# Mutating a nanobody against the toxin CcdB

The target was the toxin CcdB from Spirochaetaceae: MEQFDILYNKNKSSKNDVPYLINLQSDPMNILATTVVAPLRKTSKYSEQILTKLHIPITINNIDYTIFTSELASIPTNIIGDKVLNANYLRQDCTEAIDLLFTGF

The starting nanobody, numbered sequentially along its chain: EVQLVESGGGLVQPGGSLRLSCTTSTSIFLIITMGWYRQAPGKQRELVASIDRVGNTNYADSMKGRFTISRDNARNTVFLEMNNLTTEDTAVYYCNALALSRSLETFLYWGQGTQVTVSS

Computed backbone of the complex, before any changes:
Amino acid sequence: MEQFDILYNKNKSSKNDVPYLINLQSDPMNILATTVVAPLRKTSKYSEQILTKLHIPITINNIDYTIFTSELASIPTNIIGDKVLNANYLRQDCTEAIDLLFTGF
Amino acid sequence: EVQLVESGGGLVQPGGSLRLSCTTSTSIFLIITMGWYRQAPGKQRELVASIDRVGNTNYADSMKGRFTISRDNARNTVFLEMNNLTTEDTAVYYCNALALSRSLETFLYWGQGTQVTVSS
Repeated sequence: MEQFDILYNKNKSSKNDVPYLINLQSDPMNILATTVVAPLRKTSKYSEQILTKLHIPITINNIDYTIFTSELASIPTNIIGDKVLNANYLRQDCTEAIDLLFTGF
Repeated sequence: EVQLVESGGGLVQPGGSLRLSCTTSTSIFLIITMGWYRQAPGKQRELVASIDRVGNTNYADSMKGRFTISRDNARNTVFLEMNNLTTEDTAVYYCNALALSRSLETFLYWGQGTQVTVSS
């Protein structure tokens, strides 16, 4: 699992609302048994909650999703599914979104 | 650089309670997860409990019901309430923090540790 990997969410309680996760952890930290992720939600379902620059659009299999970077969480690695793609091309967008969190957006 | 300041360790009798606290002060990192680990003599460092920014907790199975982790995000402080202590809980307790930089690098920082001794 690498930084910016898009992965399936295996958590049965949340996977219908959050079908994918993006890994934002830069290095493996095996002692933690967790990784830092942000959720992807369908853009059409959450359109009124999306803030430009803070939340990042991504298309997967012709469906539009939004990365909710403000909802960073540390989750157990065992509920993370297989890799779908790597979104390293979004690094700059993610950097700008995280910077907004530091400034209190 | 994240600095971690631990307090609350000491000597306690079996059946007693202690409250550990750990404060980090940084304006250049977002603190994602804070946690408590312990290391008894001759053993490897092991998870006690961890808590993320939104309050999700992770406990080692043997700690459930006796130990409670909590977090004050405004002060970047994590607490460990330890109840019904036994001599098997004697160890050095380490705070840690998983930090995220503005350049999206993650770093794991450790405190120096605080001794907890459970003895009659």

All structures and effects on binding here are a model's predictions, not measurements.

## CDR3 and the CcdB helix

The first mutant was I28K+T33Q+L104I. In the nanobody's CDR1, I28 grazed CcdB F102 and T33 hydrogen-bonded to CcdB S74. In CDR3, L104 lay against the target's F4 and helix residues C94, T95 and I98. The mutant ranked better and became the parent, the design on which further mutations were made. K28 remained peripheral, Q33 added a hydrogen bond to CcdB T34, and I104 also reached CcdB L24. Nanobody R53 gained contacts with the target's S70 and L72. Glutamine's reach and isoleucine's shape may both have helped.

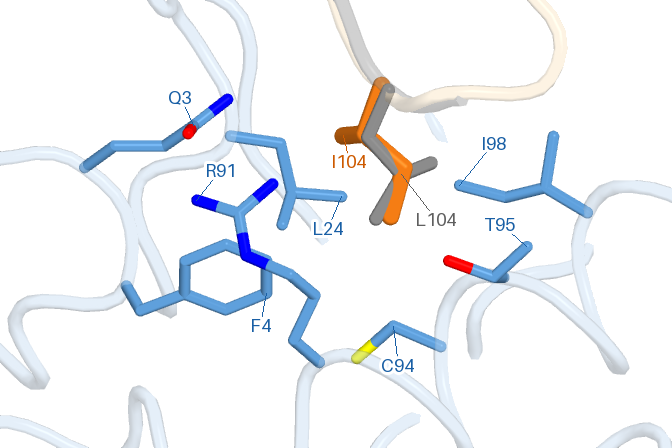
L104I near CcdB F4, L24, C94, T95 and I98, with the old side chain gray, the new one orange and target residues blue. Each close-up shows one of several predicted models, with close polar atoms joined by dashes; a bond that most other predictions lack is treated as absent in the text.

R53M+L98S changed the CDR2 arginine, which hydrogen-bonded to the backbone of CcdB S70 and L72, and a CDR3 leucine resting on CcdB M29, L32 and V36. Computed binding went down. M53 still touched CcdB L72 but could not make those bonds, while S98 only brushed CcdB S74. Either loss could account for the drop.

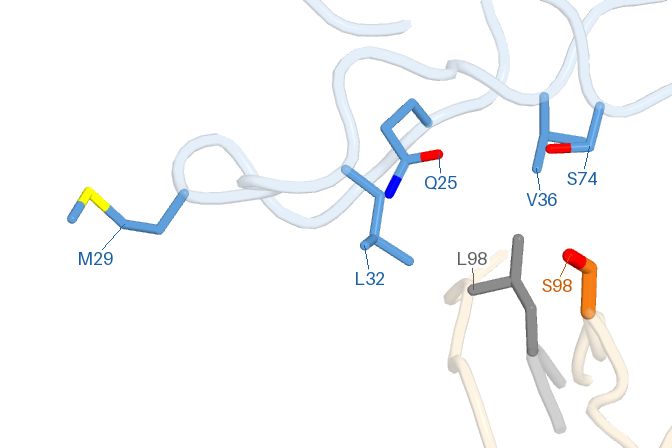
L98S with CcdB M29, L32, V36 and S74.

L98G+S103V altered the same leucine and a CDR3 serine that just reached CcdB R91. The mutant ranked far worse, and the model could not place it reliably on the target. Glycine probably left the hydrophobic patch uncovered and loosened the loop, although valine may have contributed.

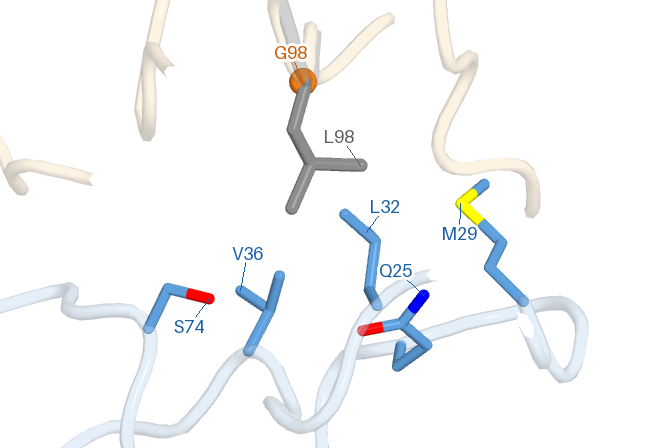
L98G overlaid on the parent's pose, near CcdB M29, L32 and V36.

In N96T+R102L, both in CDR3, the asparagine had skimmed CcdB L32, while the arginine had formed a salt bridge with CcdB D99 and leaned on CcdB F102. The result was a predicted gain, and this mutant became the parent. T96 made no steady contact, and L102 settled against the target's I98 and D99. Nanobody I32, V54 and S103 gained contacts with CcdB A73, E71 and R91, respectively. An exposed salt bridge competes with water, so hydrophobic packing may have been worth more here, though N96T was never tested separately.

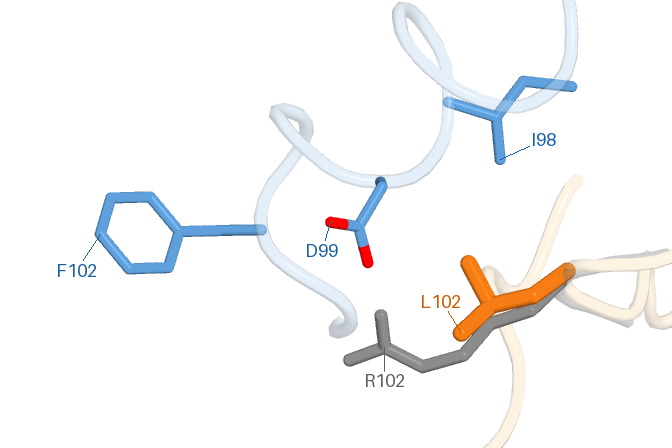
R102L beside CcdB I98, D99 and F102.

## Hydrophobic contacts of CDR1 and CDR3

I32M+L98I replaced a CDR1 isoleucine lying on CcdB V36, L72 and A73, along with the leucine on CcdB M29, L32 and V36. By the model, this mutant was much less likely to bind, and its position was uncertain. Both replacements were hydrophobic, which suggested that shape mattered at one or both sites.

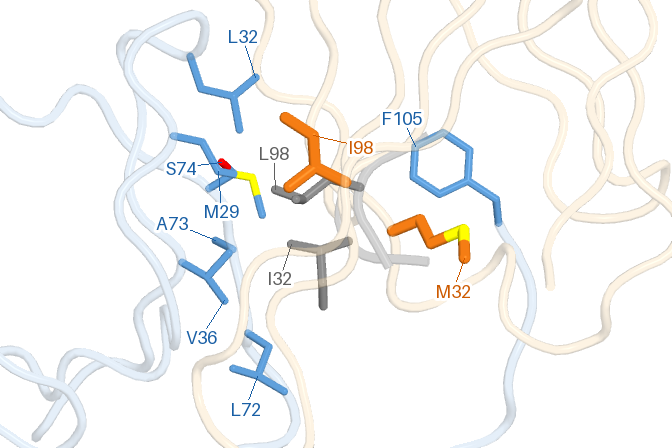
L98I and I32M overlaid on the parent's pose, among CcdB M29, L32, V36, L72 and A73.

Next came I31V+I104R. CDR1's I31 touched the target's terminal F105, and CDR3's I104 filled the site between CcdB F4, L24 and the helix. A large predicted loss followed, with no dependable model of the complex. Putting a long, charged arginine into a mostly nonpolar site seemed a likelier cause than trimming a methyl group from isoleucine.

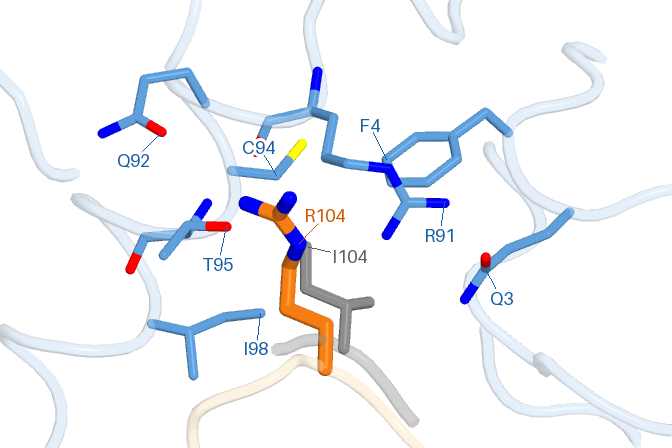
I104R overlaid on the parent's pose, near CcdB F4, C94, T95 and I98.

M34E+L100G changed a CDR1 methionine touching CcdB F105 and a CDR3 leucine touching CcdB I98. Computed binding fell sharply, and no trustworthy arrangement emerged. Position 34 usually points into a nanobody's core, where a charge is costly, and glycine offered nothing to pack against the helix.

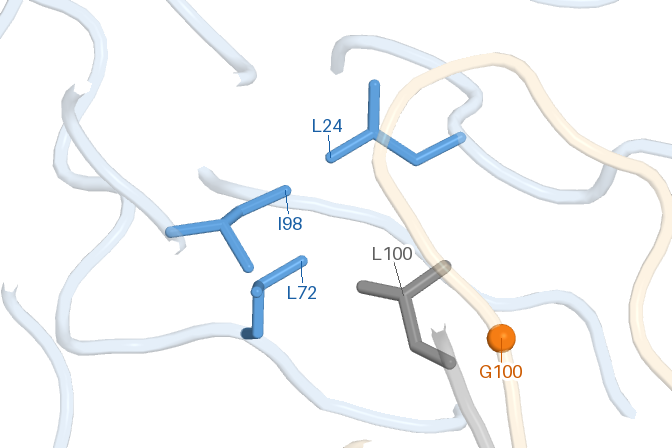
L100G overlaid on the parent's pose, with CcdB L24, L72 and I98.

M34L+L98P revisited that methionine and the leucine covering CcdB M29, L32 and V36. It ranked far below the parent, without a well-defined binding position. Leucine is a mild substitute for methionine, so suspicion fell on proline, which restricts the backbone and removes its hydrogen-bond donor.

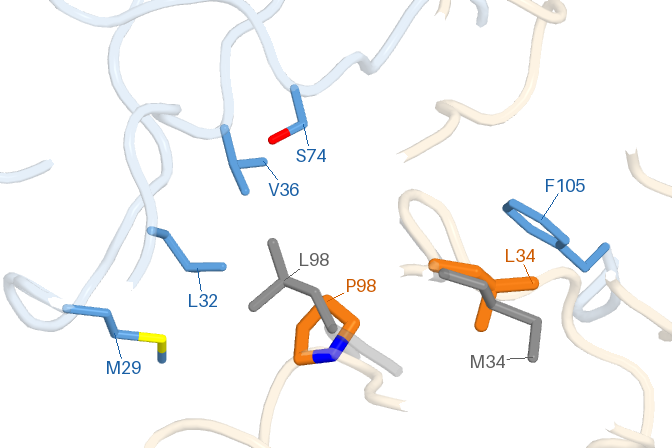
L98P and M34L overlaid on the parent's pose, near CcdB M29, L32, V36 and F105.

In L30T+L98Y, the CDR1 leucine had only light contact with CcdB L72, L101 and F102, whereas nanobody L98 sat firmly on its hydrophobic patch. The predicted loss was large, and the model could not settle on a complex. Tyrosine may have been too bulky for a site that leucine fitted.

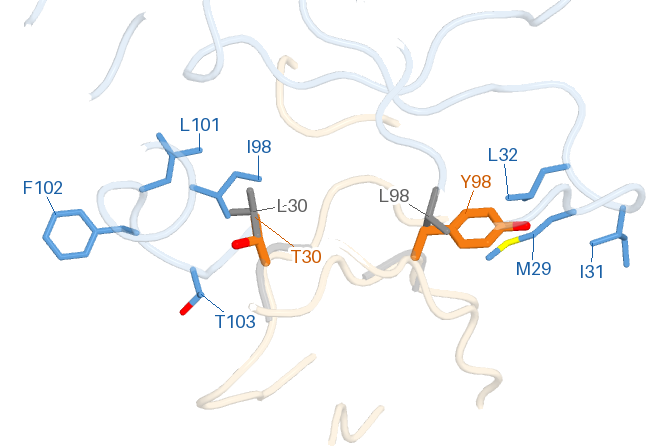
L98Y and L30T overlaid on the parent's pose, with CcdB M29, L32, L101 and F102.

## CDR2, CDR3 and the CcdB loops

R53S+E105D+T106S shortened three nanobody side chains. R53 bonded to the backbone of CcdB S70 and L72, E105 grazed CcdB S26, and T106 rested on CcdB Q25 while hydrogen-bonding to CcdB S26. The mutant was far less likely to bind, by the model, and could not be positioned with confidence. Serine lacks both arginine's reach and threonine's methyl group, so either contact site may have suffered.

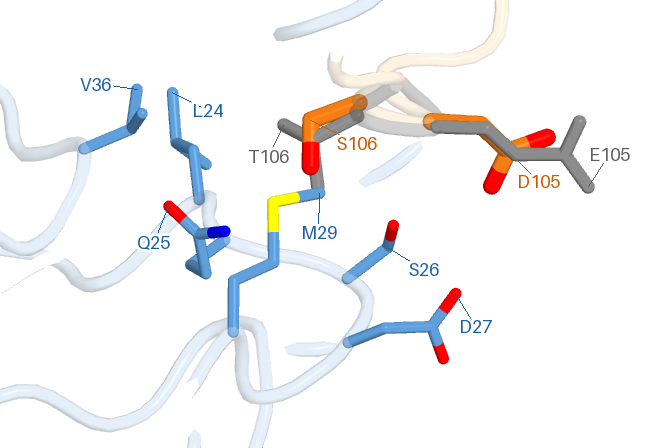
T106S and E105D overlaid on the parent's pose, beside CcdB Q25 and S26.

F29Y+R53Q+L102V changed a CDR1 phenylalanine that brushed CcdB T103, the same arginine, and the leucine on CcdB I98 and D99. It ranked worse. Y29 stayed marginal, Q53 kept the bond to CcdB L72 but not to S70, and V102 touched CcdB D99 and F102 but missed I98. The parent's contacts with CcdB A73, E71 and R91 also disappeared. The shorter side chains probably fitted less closely.

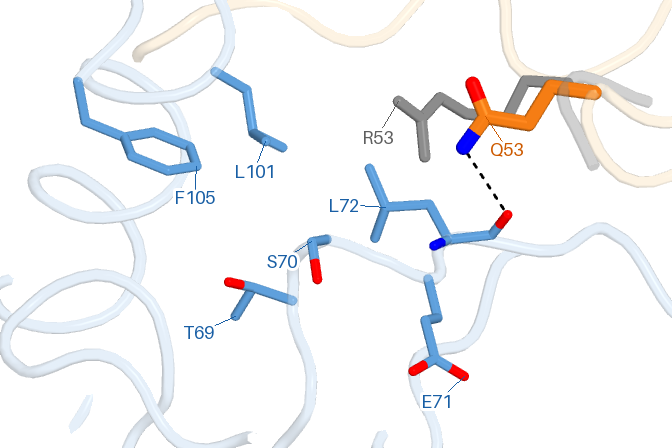
R53Q with CcdB S70, E71, L72 and F105.

With I31K+L98F+L102F, the residues replaced were the isoleucine on CcdB F105, the leucine on CcdB M29, L32 and V36, and the leucine on CcdB I98 and D99. Computed binding dropped steeply, leaving no reliable placement. The rings may have crowded their sites, and lysine put a charge beside a hydrophobic side chain.

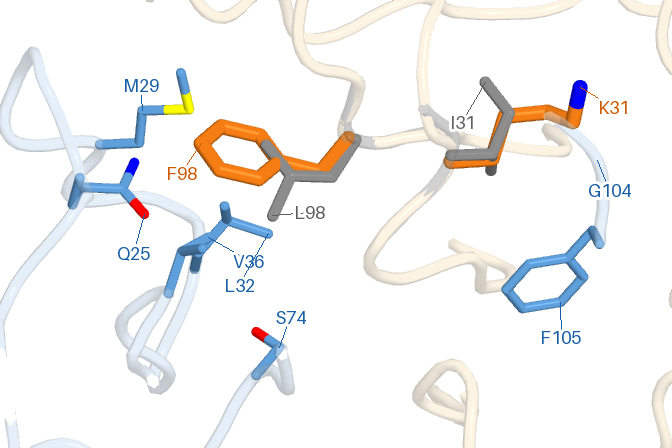
L98F and I31K overlaid on the parent's pose, near CcdB M29, L32, V36 and F105.

Q33A+R53A removed the glutamine that hydrogen-bonded to CcdB T34 and S74 and the arginine that held the backbone of CcdB S70 and L72. This brought a large predicted loss. A33 scarcely reached CcdB S74, A53 had no lasting contact, and the contacts with CcdB A73, E71 and R91 were lost. The two polar side chains apparently mattered, though their shares could not be separated.

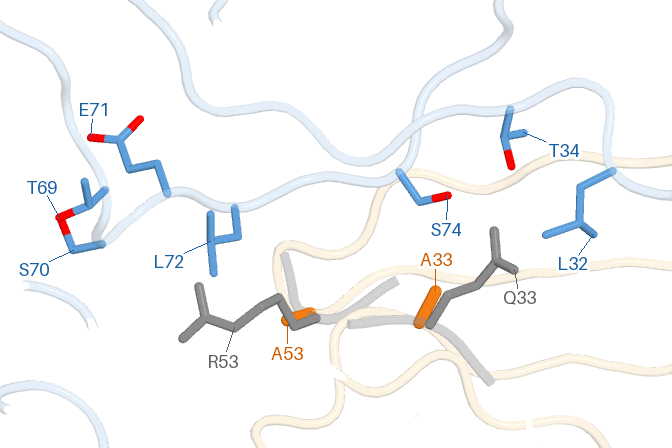
R53A and Q33A with CcdB T34, S70, L72 and S74.

F29Y+L102Y+T106Y placed tyrosines where nanobody residues had grazed CcdB T103, packed against CcdB I98 and D99, and engaged CcdB Q25 and S26, respectively. The mutant ranked far worse, with its placement unresolved. A large ring at position 106 probably could not reproduce threonine's close hydrogen bonding, and Y102 may have added crowding.

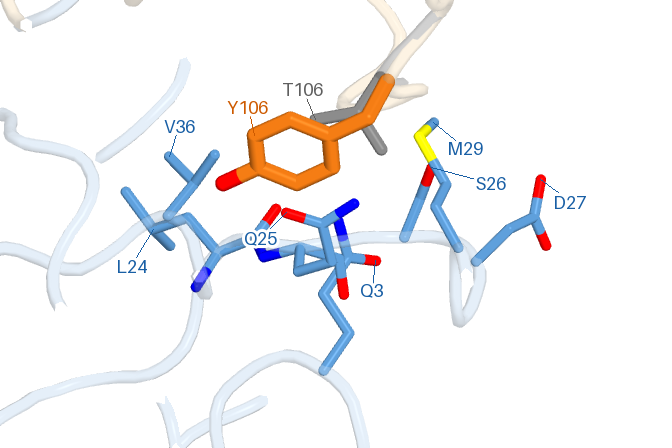
T106Y overlaid on the parent's pose, near CcdB Q25, S26 and M29.

## Along the CDR3 interface

S27N+L102I+L108N altered a CDR1 serine just touching CcdB T103, the leucine on CcdB I98 and D99, and a CDR3 leucine on CcdB M29 and L32. The model rated binding much less likely. N27 had no stable contact, and I102, like valine, touched CcdB D99 and F102 but missed I98. N108 bonded to the backbone of CcdB M29 and touched CcdB I31, while nanobody L98 lost contact with CcdB M29. The new hydrogen bond probably did not repay the lost hydrophobic packing.

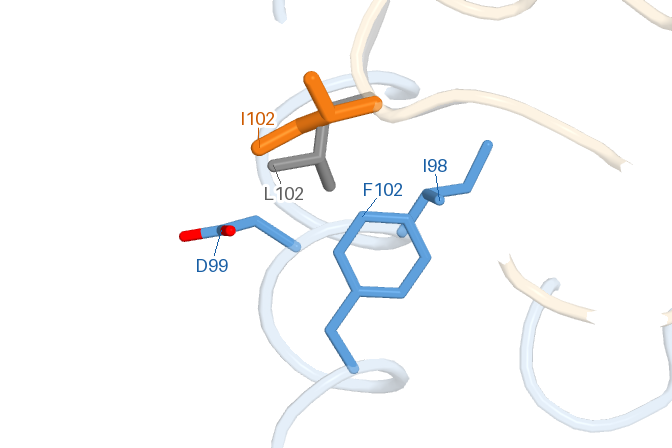
L102I beside CcdB I98, D99 and F102.

Q33T+L102R+I104L restored three starting residues, replacing the glutamine on CcdB T34 and S74, the leucine on CcdB I98 and D99, and the isoleucine between CcdB F4, L24 and the helix. Computed binding went far down. The salt bridge to CcdB D99 returned, but T33 missed CcdB T34, L104 missed CcdB L24, and nanobody R53 let go of CcdB S70 and L72. Since K28 and T96 were still present, the earlier gains appeared to depend on the reverted positions as a group.

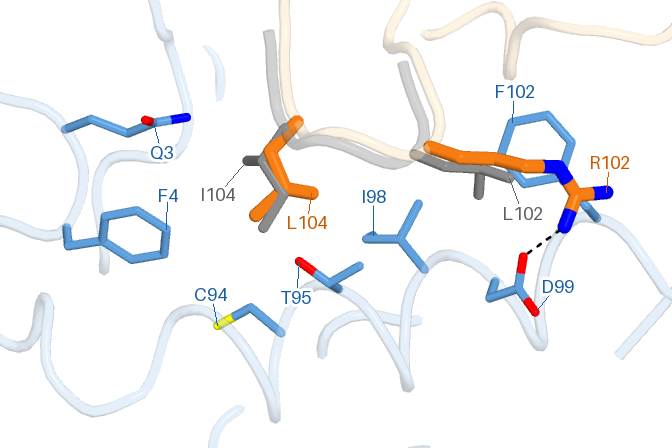
I104L and L102R with CcdB F4, C94, T95, I98, D99 and F102.

S27R+S103E replaced the serine near CcdB T103 and the serine whose backbone bonded to CcdB R91. The mutant ranked below the parent. R27 made no steady contact, and E103 kept the backbone bond without forming a salt bridge. Nanobody D52 lost its packing against CcdB S74, but the contacts did not clearly explain the result.

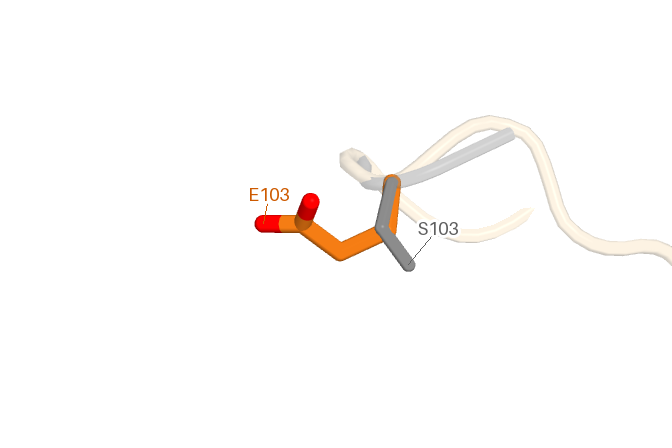
S103E, with no target residue close enough to be drawn.

R53F+L102M+I104Y changed the arginine on the CcdB S70 and L72 backbone, the leucine on CcdB I98 and D99, and the isoleucine beside CcdB F4 and L24. The predicted loss was large, and no credible complex was found. Phenylalanine could not supply arginine's hydrogen bonds, and tyrosine may have overfilled the site at position 104.

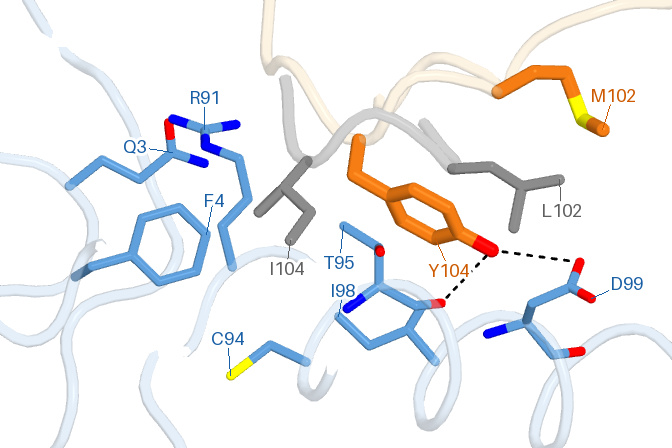
I104Y and L102M near CcdB F4, C94, T95, I98 and D99.

## The interface as a whole

The best design carried I28K+T33Q+N96T+R102L+L104I. It ranked far better than the start, and its predicted interface was moderately confident.

Its sequence: EVQLVESGGGLVQPGGSLRLSCTTSTSKFLIIQMGWYRQAPGKQRELVASIDRVGNTNYADSMKGRFTISRDNARNTVFLEMNNLTTEDTAVYYCTALALSLSIETFLYWGQGTQVTVSS

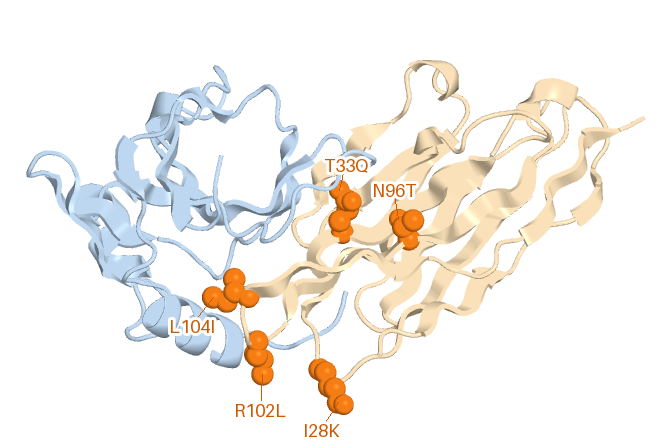
The whole final complex, with CcdB pale blue, the nanobody pale orange and side chains that differ from the start as orange spheres.

The predictions favored medium-sized aliphatic side chains along the nanobody's CDR3: L98 and L108 over CcdB M29 and L32, L100 and L102 against CcdB I98, and I104 between CcdB F4, L24 and the helix. Nanobody I32 covered CcdB V36, L72 and A73, while I31 and M34 met CcdB F105.

Around this packing, the model favored polar side chains of the right reach: Q33 for CcdB T34 and S74, R53 for the backbone of CcdB S70 and L72, and compact T106 for CcdB S26. Nanobody D52, never mutated, bonded to the backbone of CcdB S74.

Every mutant that replaced nanobody L98 or R53 ranked worse, as did every one that replaced L102 or I104, although each also carried other mutations. The predictions therefore argued against aromatic rings, charges, glycine or proline at the aliphatic CDR3 positions, against shortening the polar contacts, and against giving up hydrophobic packing for a salt bridge to CcdB D99.